The target is the double-stranded RNA-binding (DRBM) domain of ribonuclease 3 from Latilactobacillus sakei subsp. sakei: DYKTNLQEFLQQDGEIEIDYQLLAEVGPSHDRQFEVDVLVGDRVLGSGVGRNKKAAEQAAAKKALEQLKA

The starting binder is a 121-residue nanobody (VHH): QWQLVESGGGLVQAGGSLRLSCTASGRTSGISSGGWYRQTAGNEREWVAFIFIDDSIYYADSVKGRFTISRDNAKNTVYLQMNSLKPEDTAVYYCARVFRRYQGRGSVMYWGQGTPVTVSS

A model of the two together, with the target as the first chain:
């Protein structure tokens, strides 16, 4: 679970508030696509796209982990 | 303050082509997701095409195969190539782009003023 992994990674040195923000939702009613940012403070850590809000959040968290561990 | 500058609309015969442009004038940076919506009189604005931050592209079923969205990050411009136009494509076309808020946190979708397209039979 990428959201949980990101939380554990970011909070290993203390409490951090992680936010997910919906940016866009497009597509026909039966095939929506969602774009989400994951943020800490003013910093966007990553963005992700998925077929529902939860999937987009997981994709954003995955992207954030990849960038933080690179 | 920057603004979205739309161009490329107008009157065209059925079967013809138009290319819409949407430039974020005054911004110097950034890949942004964005796309096009359209609206006819008496109806809600409908989604047409969208290119996401990860370069994935999606089209409404009614335009798939006829319209192509693309992005030029160096020019901060999103394009919509509209081929094989039909009278039912007649609408006001709105550019929408996701950018970091000027003040505050995170990003928000910004909208253009709208570009009329008329396709005559």
């Amino acid at each position: 679970d990428y959201k949980t992994n990101l939380q554990e990674f970011l909070q290993q040195d203390g409490e951090i508030e992680i936010d997910y923000q919906l940016l866009a939702e497009v597509g026909p009613s039966h095939d929506r696509q969602f774009e989400v940012d994951v943020l800490v403070g003013d910093r966007v850590l990553g963005s992700g796209v998925g077929r529902n809000k939860k999937a987009a959040e997981q994709a954003a968290a995955k992207k954030a982990l990849e960038q933080l561990k690179a | 303050q920057w603004q979205l500058v739309e161009s490329g609309g107008g009157l065209v015969q059925a079967g013809g082509s138009l290319r819409l442009s949407c430039t974020a004038s005054g911004r110097t940076s950034g890949i942004s997701s964005g796309g096009w919506y359209r609206q006819t009189a008496g109806n809600e604005r409908e989604w047409v095409a969208f290119i996401f931050i990860d370069d994935s592209i999606y089209y409404a079923d009614s335009v798939k195969g006829r319209f192509t969205i693309s992005r030029d990050n160096a020019k901060n411009t999103v394009y919509l190539q509209m081929n094989s136009l039909k009278p039912e494509d007649t609408a006001v076309y709105y550019c929408a782009r996701v950018f970091r808020r000027y003040q505050g946190r995170g990003s928000v979708m910004y909208w253009g003023q709208g570009t009329p397209v008329t396709v005559s039979s």

The site lies across the target's β-strands and adjoining loops. Target residues L23, A24, V26 and V49 offer nonpolar surface, Q21 and Q33 are polar, and D31, E35, D37 and D42 are acidic. The nanobody meets them with its three CDRs and framework residue W47. Both chains are numbered sequentially, without an antibody numbering scheme.

Every structure described here, like every gain, loss or neutral effect, is a computational estimate rather than a measurement. All mutations are in the binder, and each mutant is made from and compared with the template, the best design up to that point.

F52I replaces a CDR2 phenylalanine that lies against target V26, Q33, E35 and V49. This mutation is predicted to strongly disfavor binding. The mutant cannot be placed reliably on the target, which suggests that a smaller, branched side chain cannot span the surface covered by the flat ring.

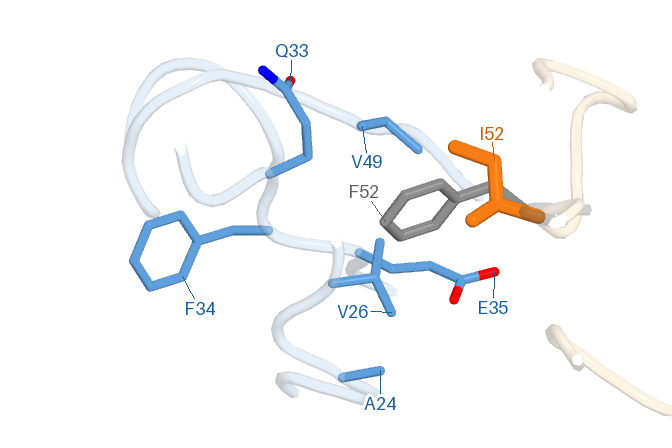
F52I, with the old side chain in gray, the new one in orange and target residues including V26, Q33, E35 and V49 in blue. These views use one predicted model apiece and draw its polar contacts as dashes; the description keeps to bonds found in a majority of the models.

F50L alters the CDR2 ring that rests on target A24 and V26. For this mutant, the modelled association is heavily disfavored relative to the template. No dependable binding mode emerges. Leucine preserves hydrophobicity, so the size and shape of the ring probably matter over this patch of small side chains.

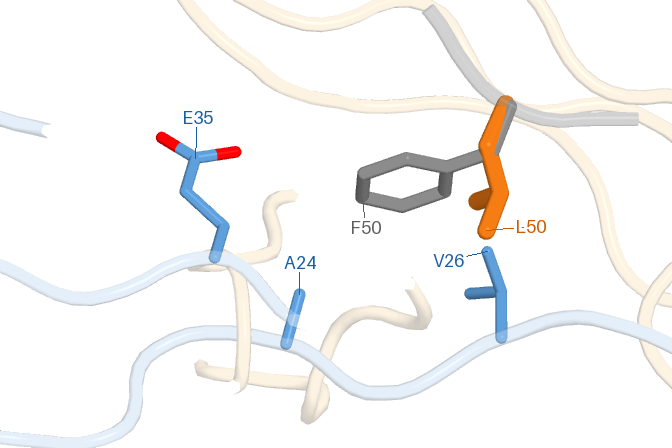
F50L overlaid on the template's pose, with target A24, V26 and E35.

F99R changes a CDR3 residue that has no persistent contact with the target. The predicted affinity improves, and the mutant becomes the template. R99 makes no lasting contact either, but the binder shifts. Its I53 backbone gains a hydrogen bond to target E35, and its R100 leaves target V44 for L23 and a salt bridge with D37. Binder V98 loses target L23, and binder S107 its hydrogen bond to D37. The benefit appears indirect, perhaps arising from a repositioned CDR3.

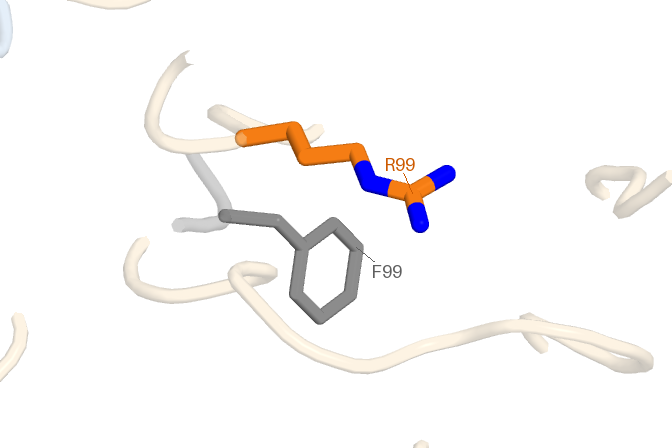
F99R, with no target residue near enough to be drawn.

S33N enlarges the CDR1 serine that hydrogen-bonds to target E35. There is reason to expect that it makes binding much weaker. In a shifted pose, N33 only grazes target Q21, L22 and L23, while binder W47 and R100 lose target V26 and L23, respectively. The amide may be too large for the space the hydroxyl occupies.

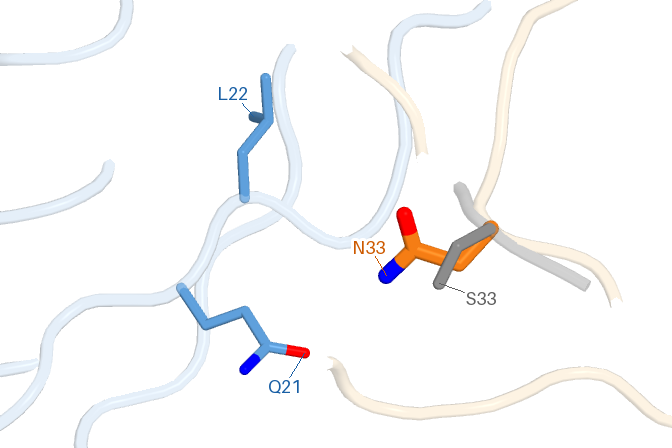
S33N with target Q21 and L22, the template overlaid on the mutant's pose.

Y58E replaces a CDR2 tyrosine that contacts target Q33 and hydrogen-bonds to both the backbone and side chain of D31. The mutant is computed to be a far weaker binder than the template. Its placement is uncertain, plausibly because a carboxylate removes nonpolar surface and is repelled by D31.

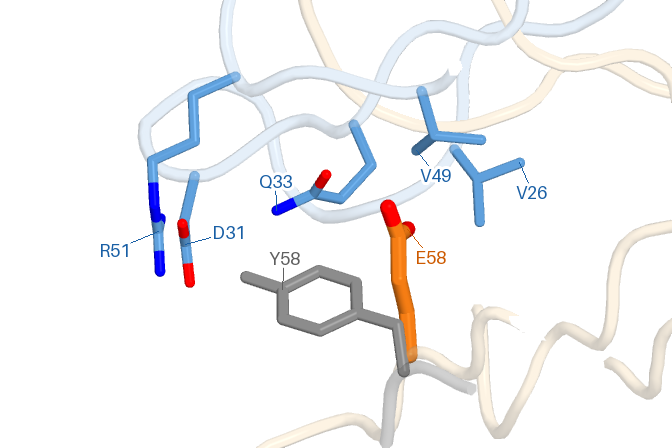
Y58E overlaid on the template's pose, with target residues including V26, D31 and Q33.

Y102H+V108P changes two CDR3 residues, neither in steady contact with the target. Versus the template, this mutant is predicted to be the stronger binder, and both mutations are carried forward. H102 remains unengaged, while binder P108 and V98 settle against target L23 as the pose shifts. Binder R100 gives up L23, R105 its salt bridge to target D19, and S107 its hydrogen bond to the L23 backbone. Proline may stiffen the loop while covering the leucine, but the two mutations' effects cannot be separated.

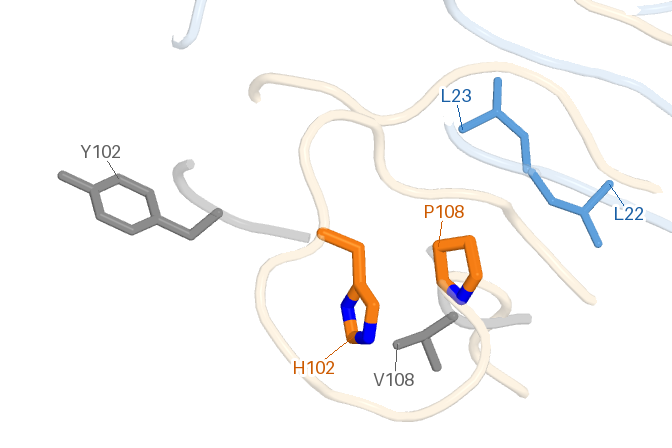
Y102H+V108P with target L22 and L23.

F50Y+I53V modifies the ring over target A24 and V26, together with a CDR2 isoleucine that meets target E35 through packing and a backbone hydrogen bond. The pair has a neutral computed influence on binding and is not kept. Both positions retain their contacts, and V53 also reaches target S47. Elsewhere, binder Y58 gains target V26 and binder F52 loses Q33. Conserving an aromatic ring and a β-branched side chain probably explains the tolerance.

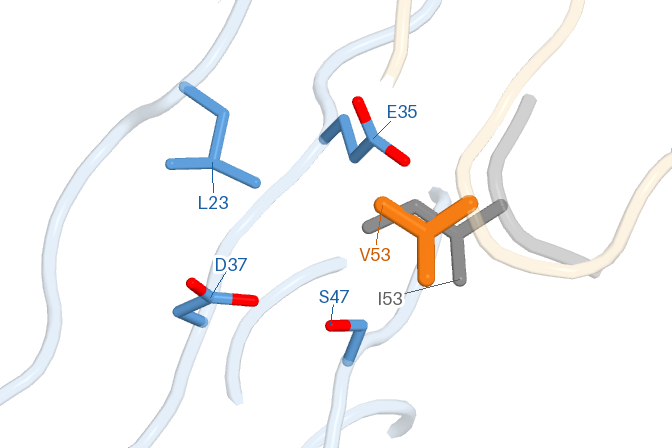
I53V with target L23, E35, D37 and S47.

R101Y replaces a CDR3 arginine that only brushes target Q21 and L39. For this mutant, the predicted association is disfavored relative to the template. Y101 has marginal contact with Q21, and binder Y58 loses its hydrogen bonds to target D31. The local contacts explain little, although a positive charge may be useful near this acidic surface.

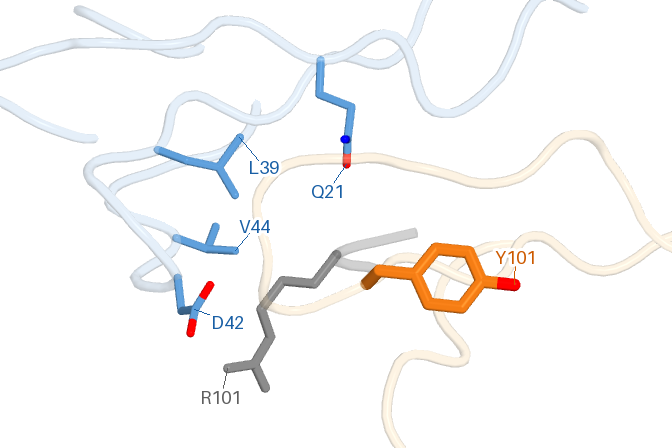
R101Y with target Q21, L39, D42 and V44.

F50V+R101K exchanges that same peripheral arginine for lysine and puts valine in place of the ring on target A24 and V26. The predicted affinity declines sharply, and no well-defined complex results. Since lysine conserves the charge and F50L is damaging alone, loss of the ring is the likelier cause, though it is not isolated here.

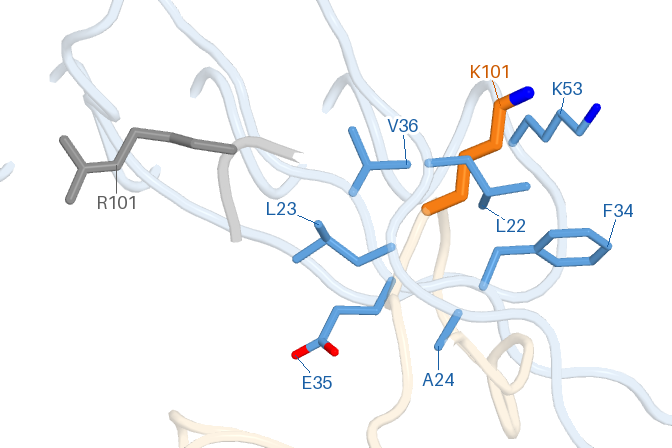
R101K overlaid on the template's pose, with target residues including L22, L23, A24 and E35.

Y58M removes the tyrosine that hydrogen-bonds to target D31 and lies against Q33. Binding is expected to be neither stronger nor weaker, so the template stands. M58 rests against both residues, while binder D54 and R100 pick up target V49 and V44, respectively. An uncharged side chain of sufficient bulk apparently serves without the hydrogen bonds.

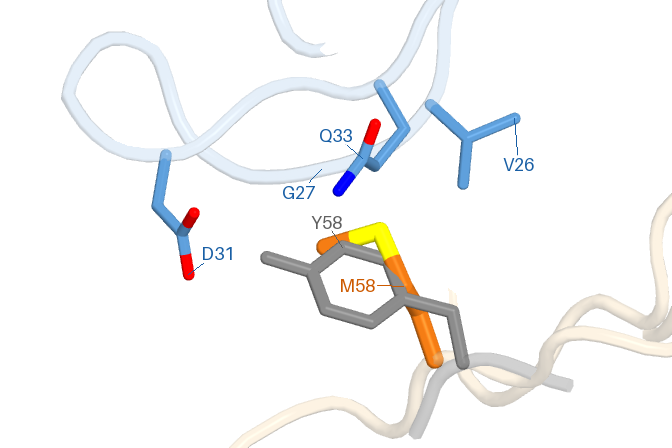
Y58M with target V26, G27, D31 and Q33.

D55G removes a CDR2 side chain that makes no sustained contact with the target. The mutant is modelled as a stronger binder than the template and takes its place. G55 has no stable contact either, so direct interactions do not account for the gain. Glycine may ease the CDR2 turn, or the loss of a negative charge may lessen repulsion from the acidic site.

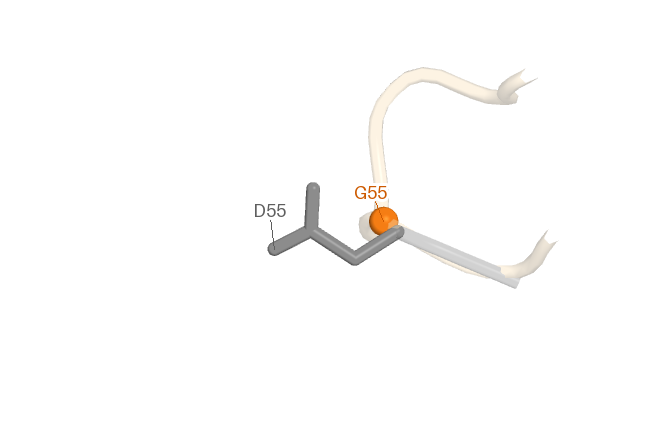
D55G, with no target residue close enough to appear.

F50V+H102F alters the ring covering target A24 and V26 and a CDR3 histidine whose backbone, in the current template, hydrogen-bonds to target Q21. Versus the template, this mutant is predicted to be much the weaker binder. It adopts no convincing pose. The result agrees with a need for an aromatic residue at position 50, although H102F may contribute.

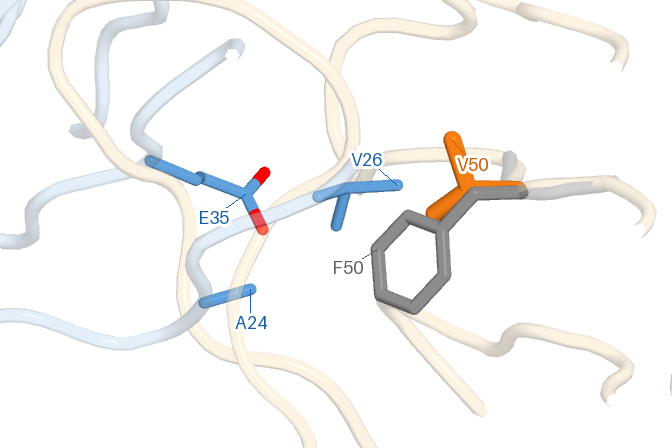
F50V overlaid on the template's pose, with target A24, V26 and E35.

S33K puts a long, positive side chain in place of the serine bonded to target E35. The mutation is computed to disfavor binding severely, and the binder's position becomes unreliable. Although lysine could in principle pair with glutamate, this result and S33N together suggest that small size matters more here than complementary charge.

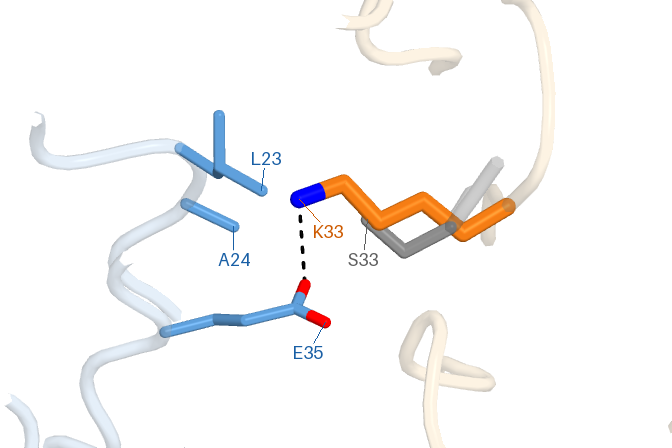
S33K with target L23, A24 and E35.

Q103R replaces a CDR3 glutamine that hydrogen-bonds to target D42. The modelled association is on par with that of the template, which is retained. R103 forms no lasting contact, so the bond to D42 seems to contribute little.

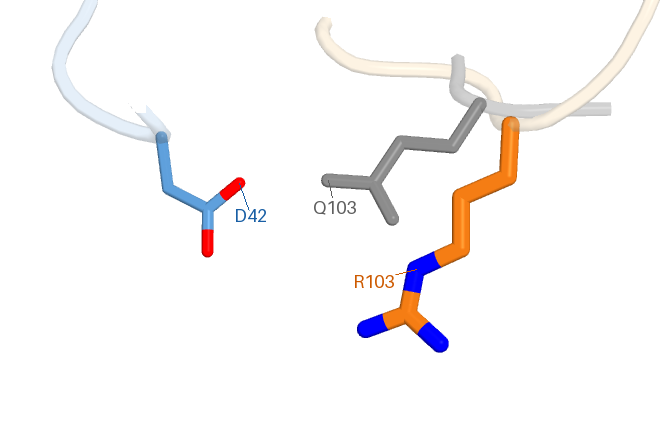
Q103R with target D42.

I53Q+R100Y changes both the isoleucine that engages target E35 and the CDR3 arginine that forms a salt bridge with target D37. The computed affinity falls steeply, and the mutant has no trustworthy orientation on the target. Loss of the ion pair, loss of compact nonpolar packing at position 53, or both could be responsible.

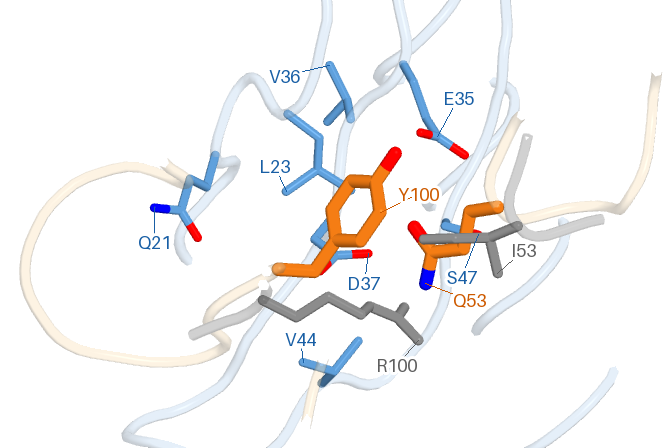
I53Q+R100Y overlaid on the template's pose, with target residues including L23, E35 and D37.

I53R+R101Y again replaces the isoleucine beside target E35, along with an arginine that now contacts target V44 and hydrogen-bonds to the D42 backbone. There is reason to expect far weaker binding. R53 keeps the backbone bond to E35 and adds a salt bridge to target D37, but the packing against E35 disappears, Y101 disengages, and binder W47 loses target V26. The new ion pair seemingly cannot offset these losses. R101Y is unfavorable alone in an earlier template, so the share due to I53R is uncertain.

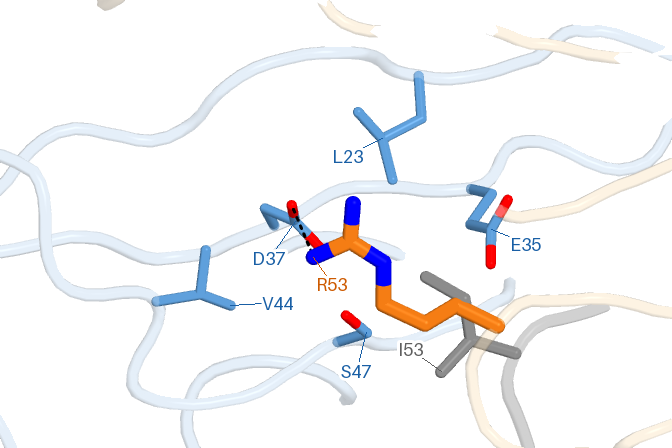
I53R with target residues including E35, D37 and V44.

Y58F deletes the hydroxyl of the tyrosine that hydrogen-bonds to target D31 and lies against V26 and Q33. In predicted binding the mutant is about the same as the template, which stays in place. F58 contacts target V26, G27, D31 and Q33, supporting the inference from Y58M that packing matters more than hydrogen bonding here.

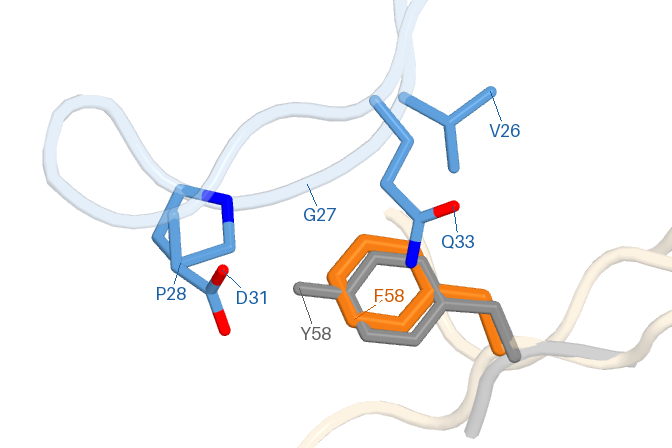
Y58F with target V26, G27, P28, D31 and Q33.

The best design of the series carries D55G+F99R+Y102H+V108P, has a confidently modelled interface and is predicted to bind far better than the starting nanobody: QWQLVESGGGLVQAGGSLRLSCTASGRTSGISSGGWYRQTAGNEREWVAFIFIDGSIYYADSVKGRFTISRDNAKNTVYLQMNSLKPEDTAVYYCARVRRRHQGRGSPMYWGQGTPVTVSS

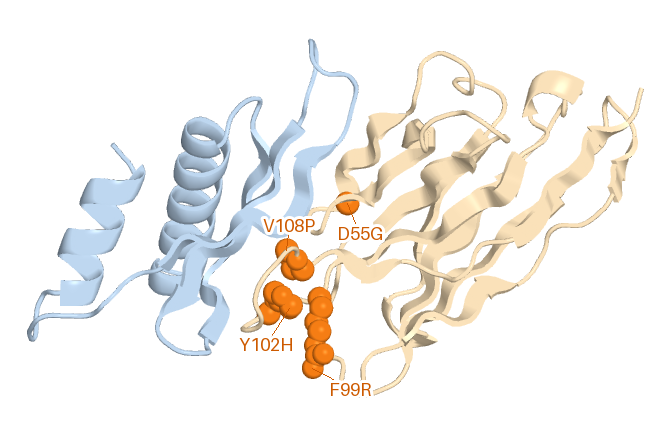
The whole final complex, with the target in pale blue, the binder in pale orange and side chains that differ from the start as orange spheres.

Taken together, the predictions favor a binder that covers the target's strands with broad nonpolar side chains. Binder W47, F50, F52 and Y58 surround target V26. Positions 50 and 52 appear to need aromatic rings, whereas position 58 accepts tyrosine, phenylalanine or methionine. At target E35, the preferred arrangement is a small hydrogen-bonding serine at binder position 33 and a β-branched hydrophobic residue at 53. In CDR3, V98, P108 and M109 cover target L23 and A24, while R100 and R101 reach target D37 and the D42 backbone. The predictions also favor arginine at binder position 99 and glycine at 55, neither of which steadily touches the target.

They argue against aliphatic replacements at binder positions 50 and 52, larger residues at 33, a negative charge at 58 and tyrosine at 101. On the less direct evidence of double mutants, they also disfavor long polar residues at 53 and loss of the arginine at 100. Although the site is acidic, none of the mutants that add a positive charge beside a target carboxylate improves predicted binding, so fit appears to take priority over added charge.